Replacements in an antibody Fv against a DUF3795 domain-containing protein

The target was a DUF3795 domain-containing protein, or possibly one domain of it. Its site was a stretch of helices and adjoining loops, rich in charged side chains with small hydrophobic patches between them.

Target sequence: MSRISNNLVAPCGMNCGICQAYLRKENKCPGCFSGRKVNGEPIKCGRRLCKERKGDFCFECDKFPCDSIKRLDKRYREKYGMSEIENLEYIRDCGIEKFVKHEQKKWQSDKGTLCVQDKKYYK

Starting Fv: VH: EVQLVESGGGLVQPGGSLRLSCAASGFTEDSYPMHWVRQAPGKGLEWVARISFQSGRTRYADSVKGRFTISADTSKNTAYLQMNSLRAEDTAVYYCARIDPDNPATIGAFAYWGQGTLVTVSS VL: DIQMTQSPSSLSASVGDRVTITCRASQDIYLAGRNRLAWYQQKPGKAPKLLIYWADKLQSGVPSRFSGSGSGTDFTLTISSLQPEDFATYYCQQYYSNPLTFGQGTKVEIK

This is the structural model for those sequences.
Amino acid sequence: MSRISNNLVAPCGMNCGICQAYLRKENKCPGCFSGRKVNGEPIKCGRRLCKERKGDFCFECDKFPCDSIKRLDKRYREKYGMSEIENLEYIRDCGIEKFVKHEQKKWQSDKGTLCVQDKKYYK
Amino acid sequence: EVQLVESGGGLVQPGGSLRLSCAASGFTEDSYPMHWVRQAPGKGLEWVARISFQSGRTRYADSVKGRFTISADTSKNTAYLQMNSLRAEDTAVYYCARIDPDNPATIGAFAYWGQGTLVTVSS
Amino acid sequence: DIQMTQSPSSLSASVGDRVTITCRASQDIYLAGRNRLAWYQQKPGKAPKLLIYWADKLQSGVPSRFSGSGSGTDFTLTISSLQPEDFATYYCQQYYSNPLTFGQGTKVEIK
């Protein structure tokens, strides 16, 4: 079981360590900061590639919370009960290392990692 | 026990400078942002500035931008507000404030306040 | 900047009265499923005390006679039965975006 780490937290506040695309065995997403390509093409994501962001996370943008992050957040809240904006606020105010420890306690146990989309444990 | 203690207030002439301190104690981690909020005599509350101890990043109200500088000494868990080019309208009680670190739902709301330090700007 | 407007500016009430205070934001402050609105009580010479967060959630240690309601732009603080210790000034605050802003305050006085 891979421990959730700083590098699995995307600029948009997504914890990639609990994402089905990262946890699955086939056609695995490497996360936003790994640099791995899918089928030889760069991973395309408007929030990862955003030129207006002045640091590692969307809360470092003068326009935060912008329409792009609000649309992503709404989808995840409504479909999966998880908020990227709340994650970003936590990281901004409490720091990335405290956030990662909180996420490890929330999503990881002896059963493995709980996937946010399908609610199954992955080892 | 969490405590915030302000110091450094006093009487100063217009155009003068003053440095405020806010010493925090009882926090289990020193990564939380420190905010300054002021209250002119007989008036309401005005947010002034914040600093992230984790990243050093700052934000300022437009009314003080360019004149005030917030800084921190993380080894002392202390924030400072350097106030330059002071004006009569800067006369206020200055509070430091923080979120509840044990309740992230309160991020942006201030569960902890100091008792305030009075700054008087008068000829 | 989001302007926060409270009403009334002051009111006089008796012990036991039901008191309501309103707060209007200049734009919708609903974000990530939560109304980003807090209420504070401030007594003379004292720092503000947090009463309500998320518009309707009671901060730990706050008496249950305090409640918050509303959504979007219009919010209400209610004191169901006013007590002697409740005579104070009350402020709303948005934390939707920077700069954080407060209402101008509502003073609750004894009649």
């Amino acid at each position: 079981m891979s421990r959730i780490s700083n590098n699995l937290v995307a600029p948009c506040g997504m914890n990639c360590g609990i994402c089905q695309a990262y946890l699955r065995k086939e056609n695995k997403c490497p996360g936003c900061f790994s640099g791995r390509k899918v089928n030889g093409e760069p991973i395309k994501c408007g929030r990862r590639l955003c030129k207006e962001r002045k640091g590692d996370f969307c809360f470092e943008c003068d326009k935060f919370p912008c329409d792009s992050i609000k649309r992503l957040d709404k989808r995840y809240r409504e479909k999966y009960g998880m908020s990227e904006i709340e994650n970003l606020e936590y990281i901004r105010d409490c720091g990335i290392e405290k956030f990662v420890k909180h996420e490890q306690k929330k999503w990881q146990s002896d059963k493995g990692t709980l996937c946010v989309q399908d609610k199954k444990y992955y080892k | 026990e969490v405590q915030l203690v302000e110091s450094g207030g006093g009487l100063v002439q217009p155009g003068g400078s003053l440095r405020l301190s806010c010493a925090a104690s009882g926090f289990t981690e020193d990564s939380y942002p420190m905010h300054w909020v002021r209250q002119a005599p007989g008036k309401g509350l005005e947010w002034v500035a914040r600093i992230s101890f984790q990243s050093g990043r700052t934000r300022y109200a437009d009314s003080v931008k360019g004149r005030f500088t917030i800084s921190a000494d993380t080894s002392k868990n202390t924030a400072y507000l350097q106030m330059n080019s002071l004006r009569a309208e800067d006369t206020a009680v200055y509070y430091c404030a923080r979120i509840d670190p044990d309740n992230p739902a309160t991020i942006g709301a201030f569960a902890y306040w100091g008792q305030g330090t009075l700054v008087t700007v008068s000829s | 900047d989001i302007q926060m407007t409270q009403s009334p500016s002051s009111l006089s009430a008796s012990v036991g009265d039901r008191v309501t205070i309103t707060c209007r934001a200049s734009q919708d402050i609903y974000l990530a499923g939560r109304n980003r609105l807090a209420w504070y009580q401030q007594k003379p010479g004292k720092a503000p005390k947090l009463l309500i967060y998320w518009a309707d959630k009671l901060q730990s240690g706050v008496p249950s006679r305090f409640s918050g309601s509303g959504s979007g732009t219009d919010f209400t603080l209610t004191i169901s039965s006013l007590q002697p210790e409740d005579f104070a000034t009350y402020y709303c605050q948005q934390y939707y975006s920077n700069p954080l802003t407060f209402g101008q305050g509502t003073k609750v006085e004894i009649k």

Nothing was measured at the bench; all structures and binding outcomes were computed. Binder residues carry H: for the heavy chain or L: for the light chain, and target residues have no prefix. Numbering runs sequentially along each chain and follows no antibody scheme.

The starting Fv served as the first working design. Variant 1 combined H:p.Tyr32Leu and L:p.Leu31Lys. H:Tyr32, in CDR-H1, had rested against Cys94 and Lys98 and hydrogen-bonded to the latter. L:Leu31, in CDR-L1, had nestled among Pro65, Lys70 and Ile85. Set beside the working design, the variant was predicted to bind more weakly. It could not be placed reliably on the target. Losing the tyrosine hydroxyl or bringing a positive charge near Lys70 could each have been responsible.

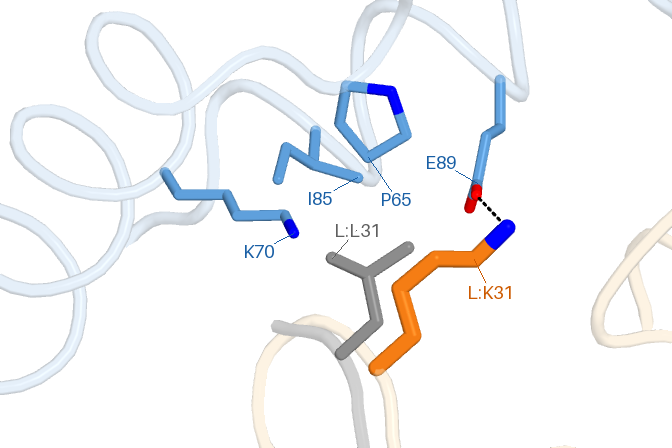
L:p.Leu31Lys with Pro65, Lys70 and Ile85, showing the old side chain in gray, the new one in orange and target residues in blue. The close-ups each come from a single predicted structure, whose polar contacts are dashed; the text counts only contacts that most of the models share.

Variant 2 carried H:p.Arg50Gln, H:p.Ile107Phe, L:p.Ala32Leu and L:p.Arg36Lys. H:Arg50 in CDR-H2 had sat near the like-charged Arg92, and H:Ile107 in CDR-H3 against Glu89, Tyr90 and Asp93. In CDR-L1, L:Ala32 had touched Ile85 and L:Arg36 had formed a salt bridge with Glu89. As far as predicted binding went, the set was detrimental. Its position on the target was uncertain, and no single replacement could be blamed.

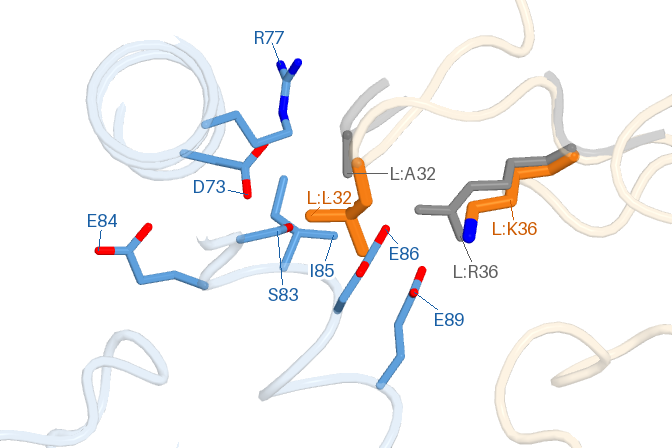
L:p.Ala32Leu and L:p.Arg36Lys, overlaid on the earlier design's pose, with Ile85, Glu86 and Glu89.

Variant 3 was L:p.Gly33His, at a CDR-L1 glycine that had only grazed Arg77. All told, it was expected to hold the target more weakly. No dependable complex emerged to explain why, though the loop may have needed glycine's small size or backbone freedom.

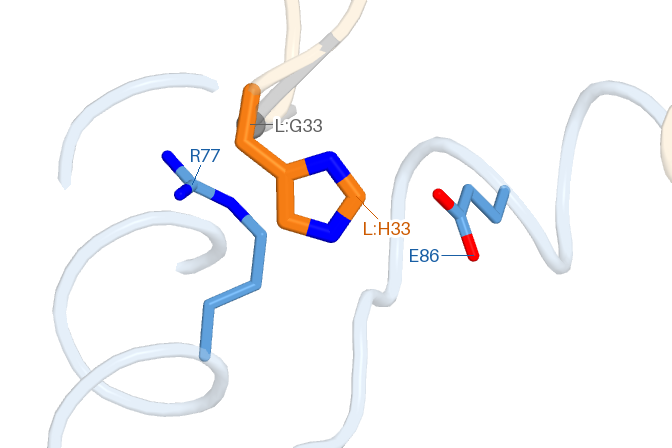
L:p.Gly33His with Arg77 and Glu86.

Variant 4 joined H:p.Tyr32Leu, L:p.Ala32Arg, L:p.Arg36Lys and L:p.Tyr96Arg. The first three positions had met Cys94 and Lys98, Ile85, and Glu89, respectively. L:Tyr96, in CDR-L3, had leaned on Pro65 and hydrogen-bonded to Lys70. Against the working design, the combination likely lost on computed binding. Its contacts could not be assigned. Trading an aromatic ring for a positive charge beside Lys70 was one plausible cost among several.

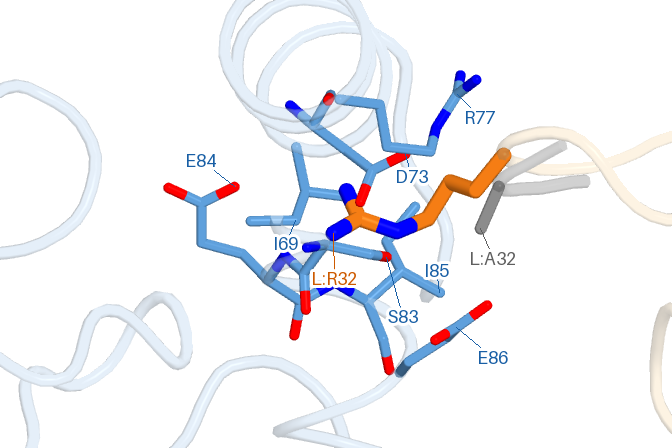
L:p.Ala32Arg, overlaid on the earlier design's pose, with Asp73, Arg77 and Ile85.

Variant 5 was H:p.Arg57Asp, in CDR-H2, where the arginine had lain against Glu60 in a salt bridge. Compared with the working design, it bound more weakly in the prediction. The geometry was unresolved, but reversing the charge probably turned attraction to Glu60 into repulsion.

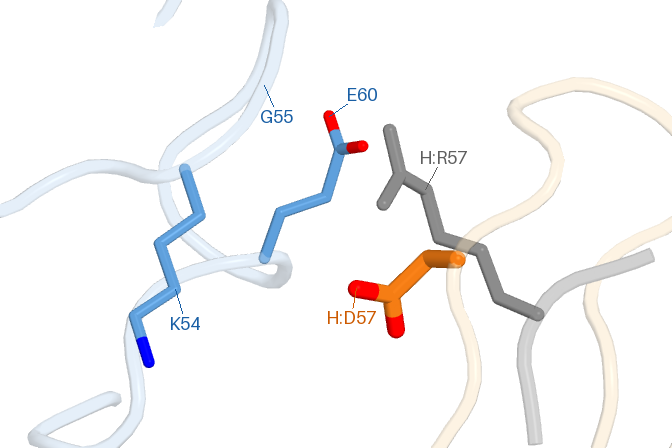
H:p.Arg57Asp with Lys54, Gly55 and Glu60.

Variant 6, L:p.Arg36Asn, changed only the arginine paired with Glu89. For modelled binding, the replacement was detrimental. No trustworthy arrangement was found. A short, neutral amide cannot make a salt bridge, which was the likely cost.

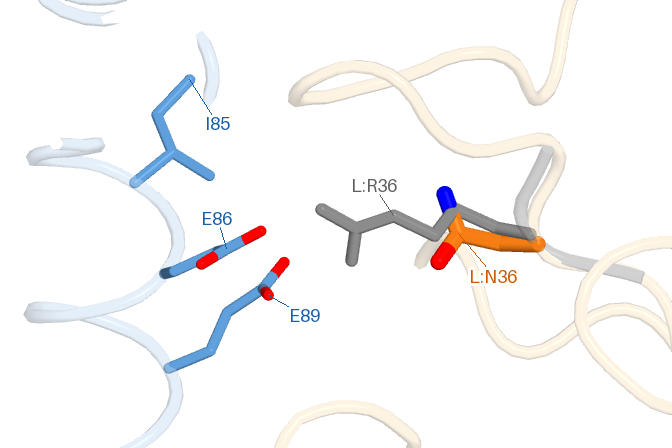
L:p.Arg36Asn with Ile85, Glu86 and Glu89.

Variant 7, L:p.Leu31Tyr, changed only the leucine among Pro65, Lys70 and Ile85. On balance, it was predicted to bind less strongly, and the starting Fv remained the working design. The variant's placement was unclear; the patch may have suited a compact aliphatic group better than a long ring with a polar tip.

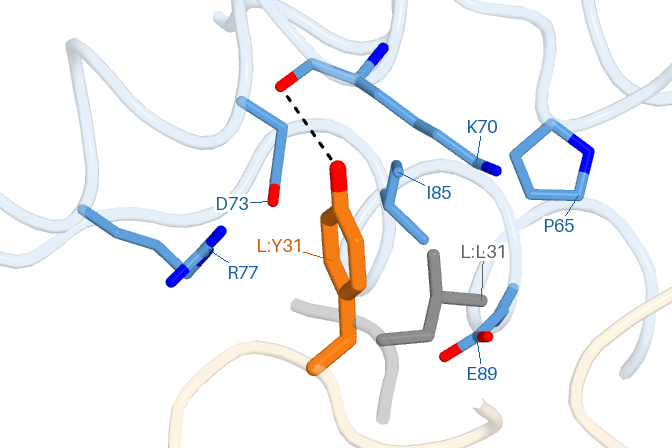
L:p.Leu31Tyr with Pro65, Lys70 and Ile85.

Variant 8 made H:p.Pro101Thr and H:p.Ala105Pro in CDR-H3. H:Pro101 had just brushed Lys98, and H:Ala105 had lacked a consistent partner. Against the working design, the pair likely won on predicted binding by a wide margin, and it became the new working design. H:Thr101 now pressed against Cys94 and H:Pro105 against Glu86, while H:Tyr32 eased off Cys94 and H:Ile107 left Glu89 and Asp93. Proline restricts the backbone, so relocating it may have reshaped the loop to fit the helix. The contributions of the two replacements were not separated.

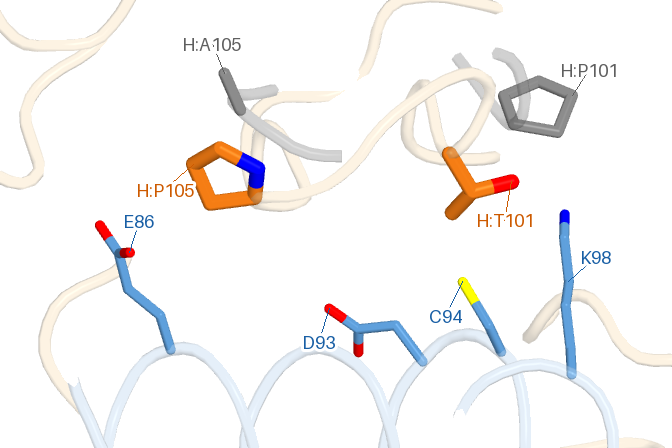
H:p.Pro101Thr and H:p.Ala105Pro with Glu86, Asp93, Cys94 and Lys98.

Variant 9 was H:p.Pro33Asn, at a CDR-H1 proline that had rested on Asp93. Relative to the working design, it was computed to bind more tightly, and it was carried forward. H:Asn33 hydrogen-bonded to Asp93. The gain could have come from the new side chain or from removing proline, which has no backbone NH to donate.

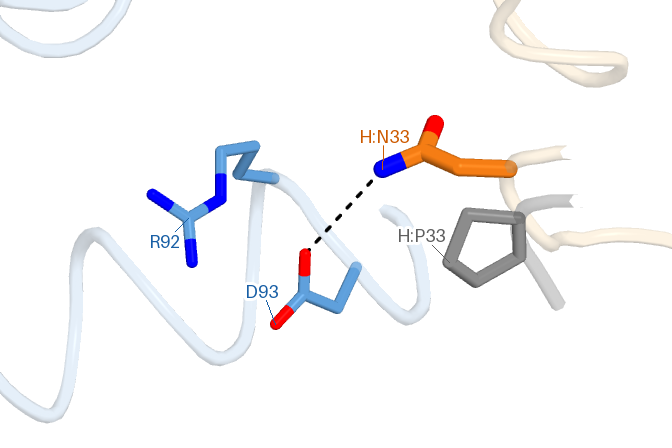
H:p.Pro33Asn with Arg92 and Asp93.

Variant 10 combined H:p.Asn33Ala, H:p.Ser52Gln, H:p.Ile99Val and H:p.Ala111Val. H:Asn33 had hydrogen-bonded to Asp93, which H:Ile99 in CDR-H3 also touched. Neither H:Ser52 in CDR-H2 nor H:Ala111 in CDR-H3 had engaged the target steadily. In terms of predicted binding, the set was beneficial, and all four replacements entered the working design.

H:Ala33 sat against Asp93 and made a backbone-to-backbone hydrogen bond with it, suggesting that the asparagine side chain had been dispensable. The longer H:Gln52 reached the backbone of Cys94 with a hydrogen bond. H:Val99 stayed on Asp93, and H:Val111 found no partner. Elsewhere, H:Arg57 gained a salt bridge to Asp56, H:Pro105 renewed its contact with Glu86, and H:Arg50 was again close to Arg92. The bonds to the target's backbone plausibly helped, though no replacement was tested alone.

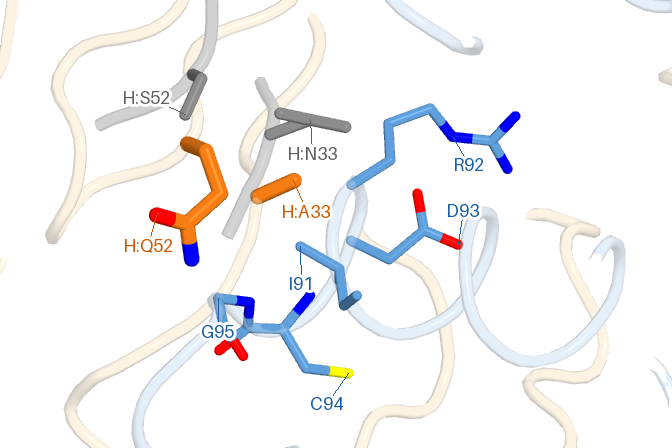
H:p.Asn33Ala and H:p.Ser52Gln with Arg92, Asp93, Cys94 and Gly95.

Variant 11 carried H:p.Tyr32Arg, H:p.Ala33Asp, H:p.Pro105Arg and L:p.Leu31Tyr. H:Tyr32 had been skimming Asp93 and Cys94, H:Ala33 had held Asp93, H:Pro105 had met Glu86, and L:Leu31 had occupied its patch by Pro65, Lys70 and Ile85. All told, the variant was predicted to bind far more weakly, and it was dropped. It had no credible bound structure. An acid beside Asp93 and the loss of the loop's proline may have compounded a tyrosine replacement that had already fared poorly alone.

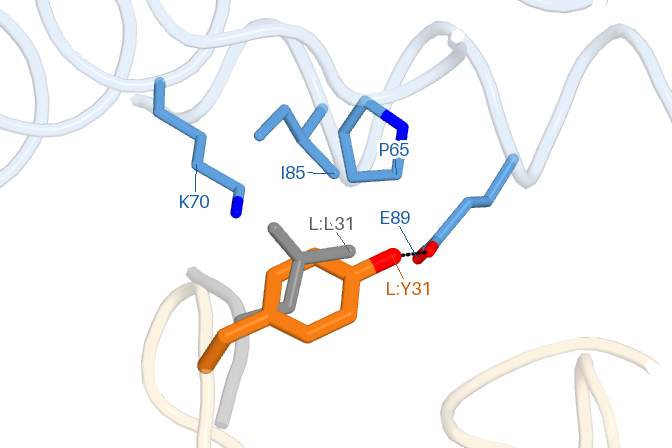
L:p.Leu31Tyr with Pro65, Lys70, Ile85 and Glu89.

Variant 12 paired H:p.Gln52Leu with H:p.Thr101Asp. H:Gln52 had bonded to the Cys94 backbone, while H:Thr101 had touched Cys94 and used its own backbone to hydrogen-bond to Lys98. Against the working design, the pair likely lost on modelled binding and was not kept. H:Asp101 preserved those contacts and added a salt bridge to Lys98, while H:Leu52 lay against Phe59 and Arg92. H:Arg57 bonded to the Lys54 backbone, H:Pro105 met Tyr90, H:Ile107 met Glu89, and the charges of H:Arg50 and Arg92 separated. However, the bond from position H:52 to Cys94, the H:Ala33 backbone bond and the bridge from H:Arg57 to Asp56 all disappeared. These losses apparently outweighed the additions.

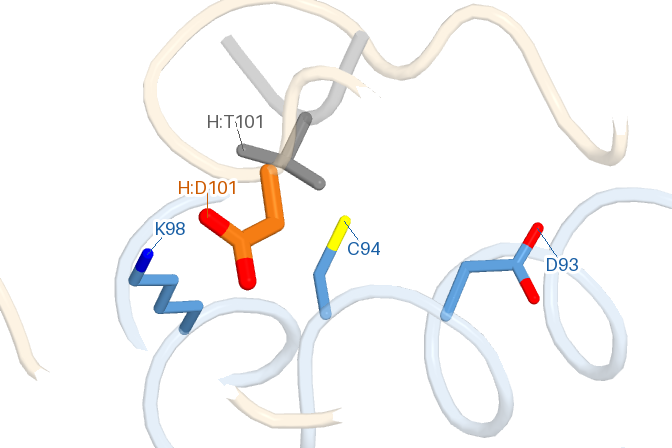
H:p.Thr101Asp with Asp93, Cys94 and Lys98.

Variant 13 made H:p.Ser31Leu and H:p.Arg50Glu. H:Ser31, in CDR-H1, had hydrogen-bonded to the Cys94 backbone, and H:Arg50 had lain against Arg92 despite their shared charge. Where predicted binding was concerned, the pair was strongly detrimental and was set aside. Neither new residue kept a stable contact, so the glutamate formed no lasting bridge to Arg92. H:Tyr32 settled on Cys94, but the H:Ala33 backbone bond and the Asp56 bridge were lost again. Leucine lacks serine's hydroxyl, and the arginine's packing may have been worth more than its repulsion cost; either change could have mattered.

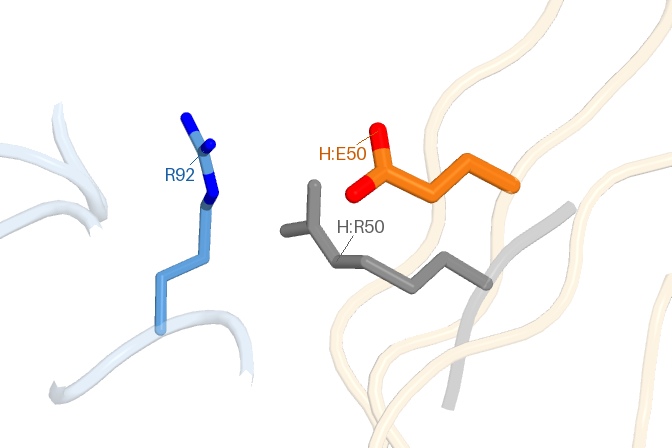
H:p.Arg50Glu with Arg92.

Variant 14 combined H:p.Ser31Ile with H:p.Asn103Glu, H:p.Thr106Gly and H:p.Ile107Pro in CDR-H3. H:Ser31 had bonded to the Cys94 backbone, and H:Asn103 had lightly touched Tyr90. H:Thr106 had rested on Tyr90 and hydrogen-bonded to Asp93, while H:Ile107 no longer had a regular partner. Overall, the variant was expected to bind more weakly and was not adopted. None of the new residues engaged the target consistently. H:Tyr32 gained contact with Cys94 and Gly95, but the H:Ala33 backbone bond, the Asp56 bridge and the H:Pro105 contact with Glu86 went. Removing the serine and threonine hydroxyls probably contributed, and the new glycine and proline may have altered the loop's shape.

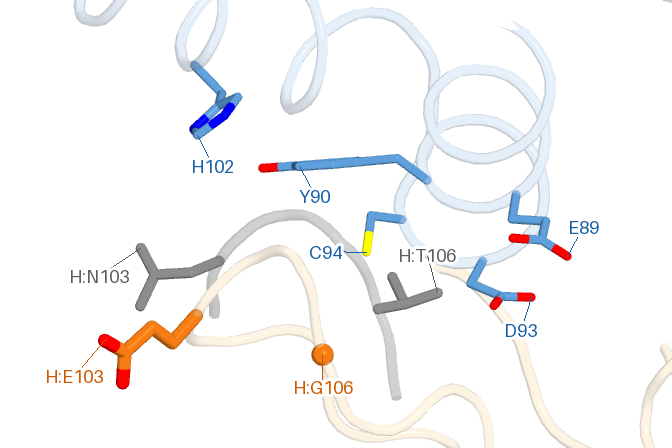
H:p.Thr106Gly and H:p.Asn103Glu with Tyr90, Asp93 and His102.

The best design overall was variant 10, predicted to bind far better than the start, with a confidently modelled interface. It retained H:p.Pro33Ala, H:p.Ser52Gln, H:p.Ile99Val, H:p.Pro101Thr, H:p.Ala105Pro and H:p.Ala111Val, with the light chain unchanged.

Final Fv: VH: EVQLVESGGGLVQPGGSLRLSCAASGFTEDSYAMHWVRQAPGKGLEWVARIQFQSGRTRYADSVKGRFTISADTSKNTAYLQMNSLRAEDTAVYYCARVDTDNPPTIGAFVYWGQGTLVTVSS VL: DIQMTQSPSSLSASVGDRVTITCRASQDIYLAGRNRLAWYQQKPGKAPKLLIYWADKLQSGVPSRFSGSGSGTDFTLTISSLQPEDFATYYCQQYYSNPLTFGQGTKVEIK

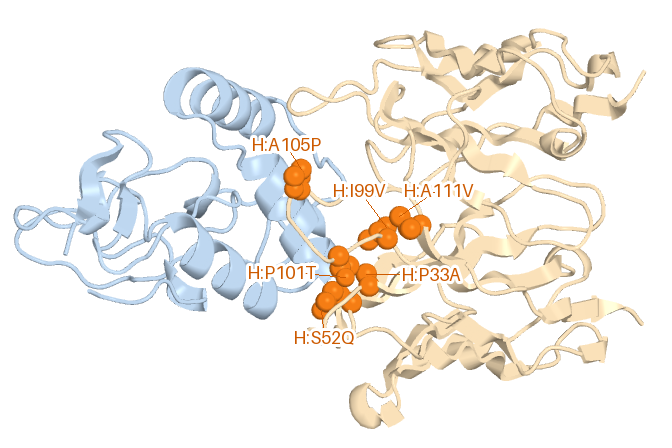
The whole final complex, with the target pale blue, the binder pale orange and side chains that differ from the start as orange spheres.

The predictions favored a binder that met the helix end at Asp93 and Cys94 with hydrogen bonds and close packing. That meant a small residue with a free backbone NH at H:33 and neutral polar side chains at H:Ser31, H:Gln52 and H:Thr106. In CDR-H3, H:Thr101 and H:Pro105 together gave the largest predicted gain, with H:Val99 on Asp93 and H:Pro104 on Tyr90 and His102 completing that surface.

Around this center, the predictions favored arginines facing the target's acids, particularly H:Arg57 at Asp56 and Glu60 and L:Arg36 at Glu89. Bridges from H:Arg59 to Asp62, L:Arg34 to Glu86 and H:Glu29 to Lys98 were also modelled but never varied. The patch around Pro65 and Ile85 was best served by aliphatic L:Leu31, small L:Ala32 and aromatic L:Tyr96, although the latter two were changed only in combinations.

The single replacements argued against an acid at H:57, a short neutral residue at L:36, and added ring bulk at L:31 or L:33. The combinations argued, less directly, against trading the hydrogen bonds around Asp93 and Cys94 for hydrophobic bulk, even when a new salt bridge came with the trade.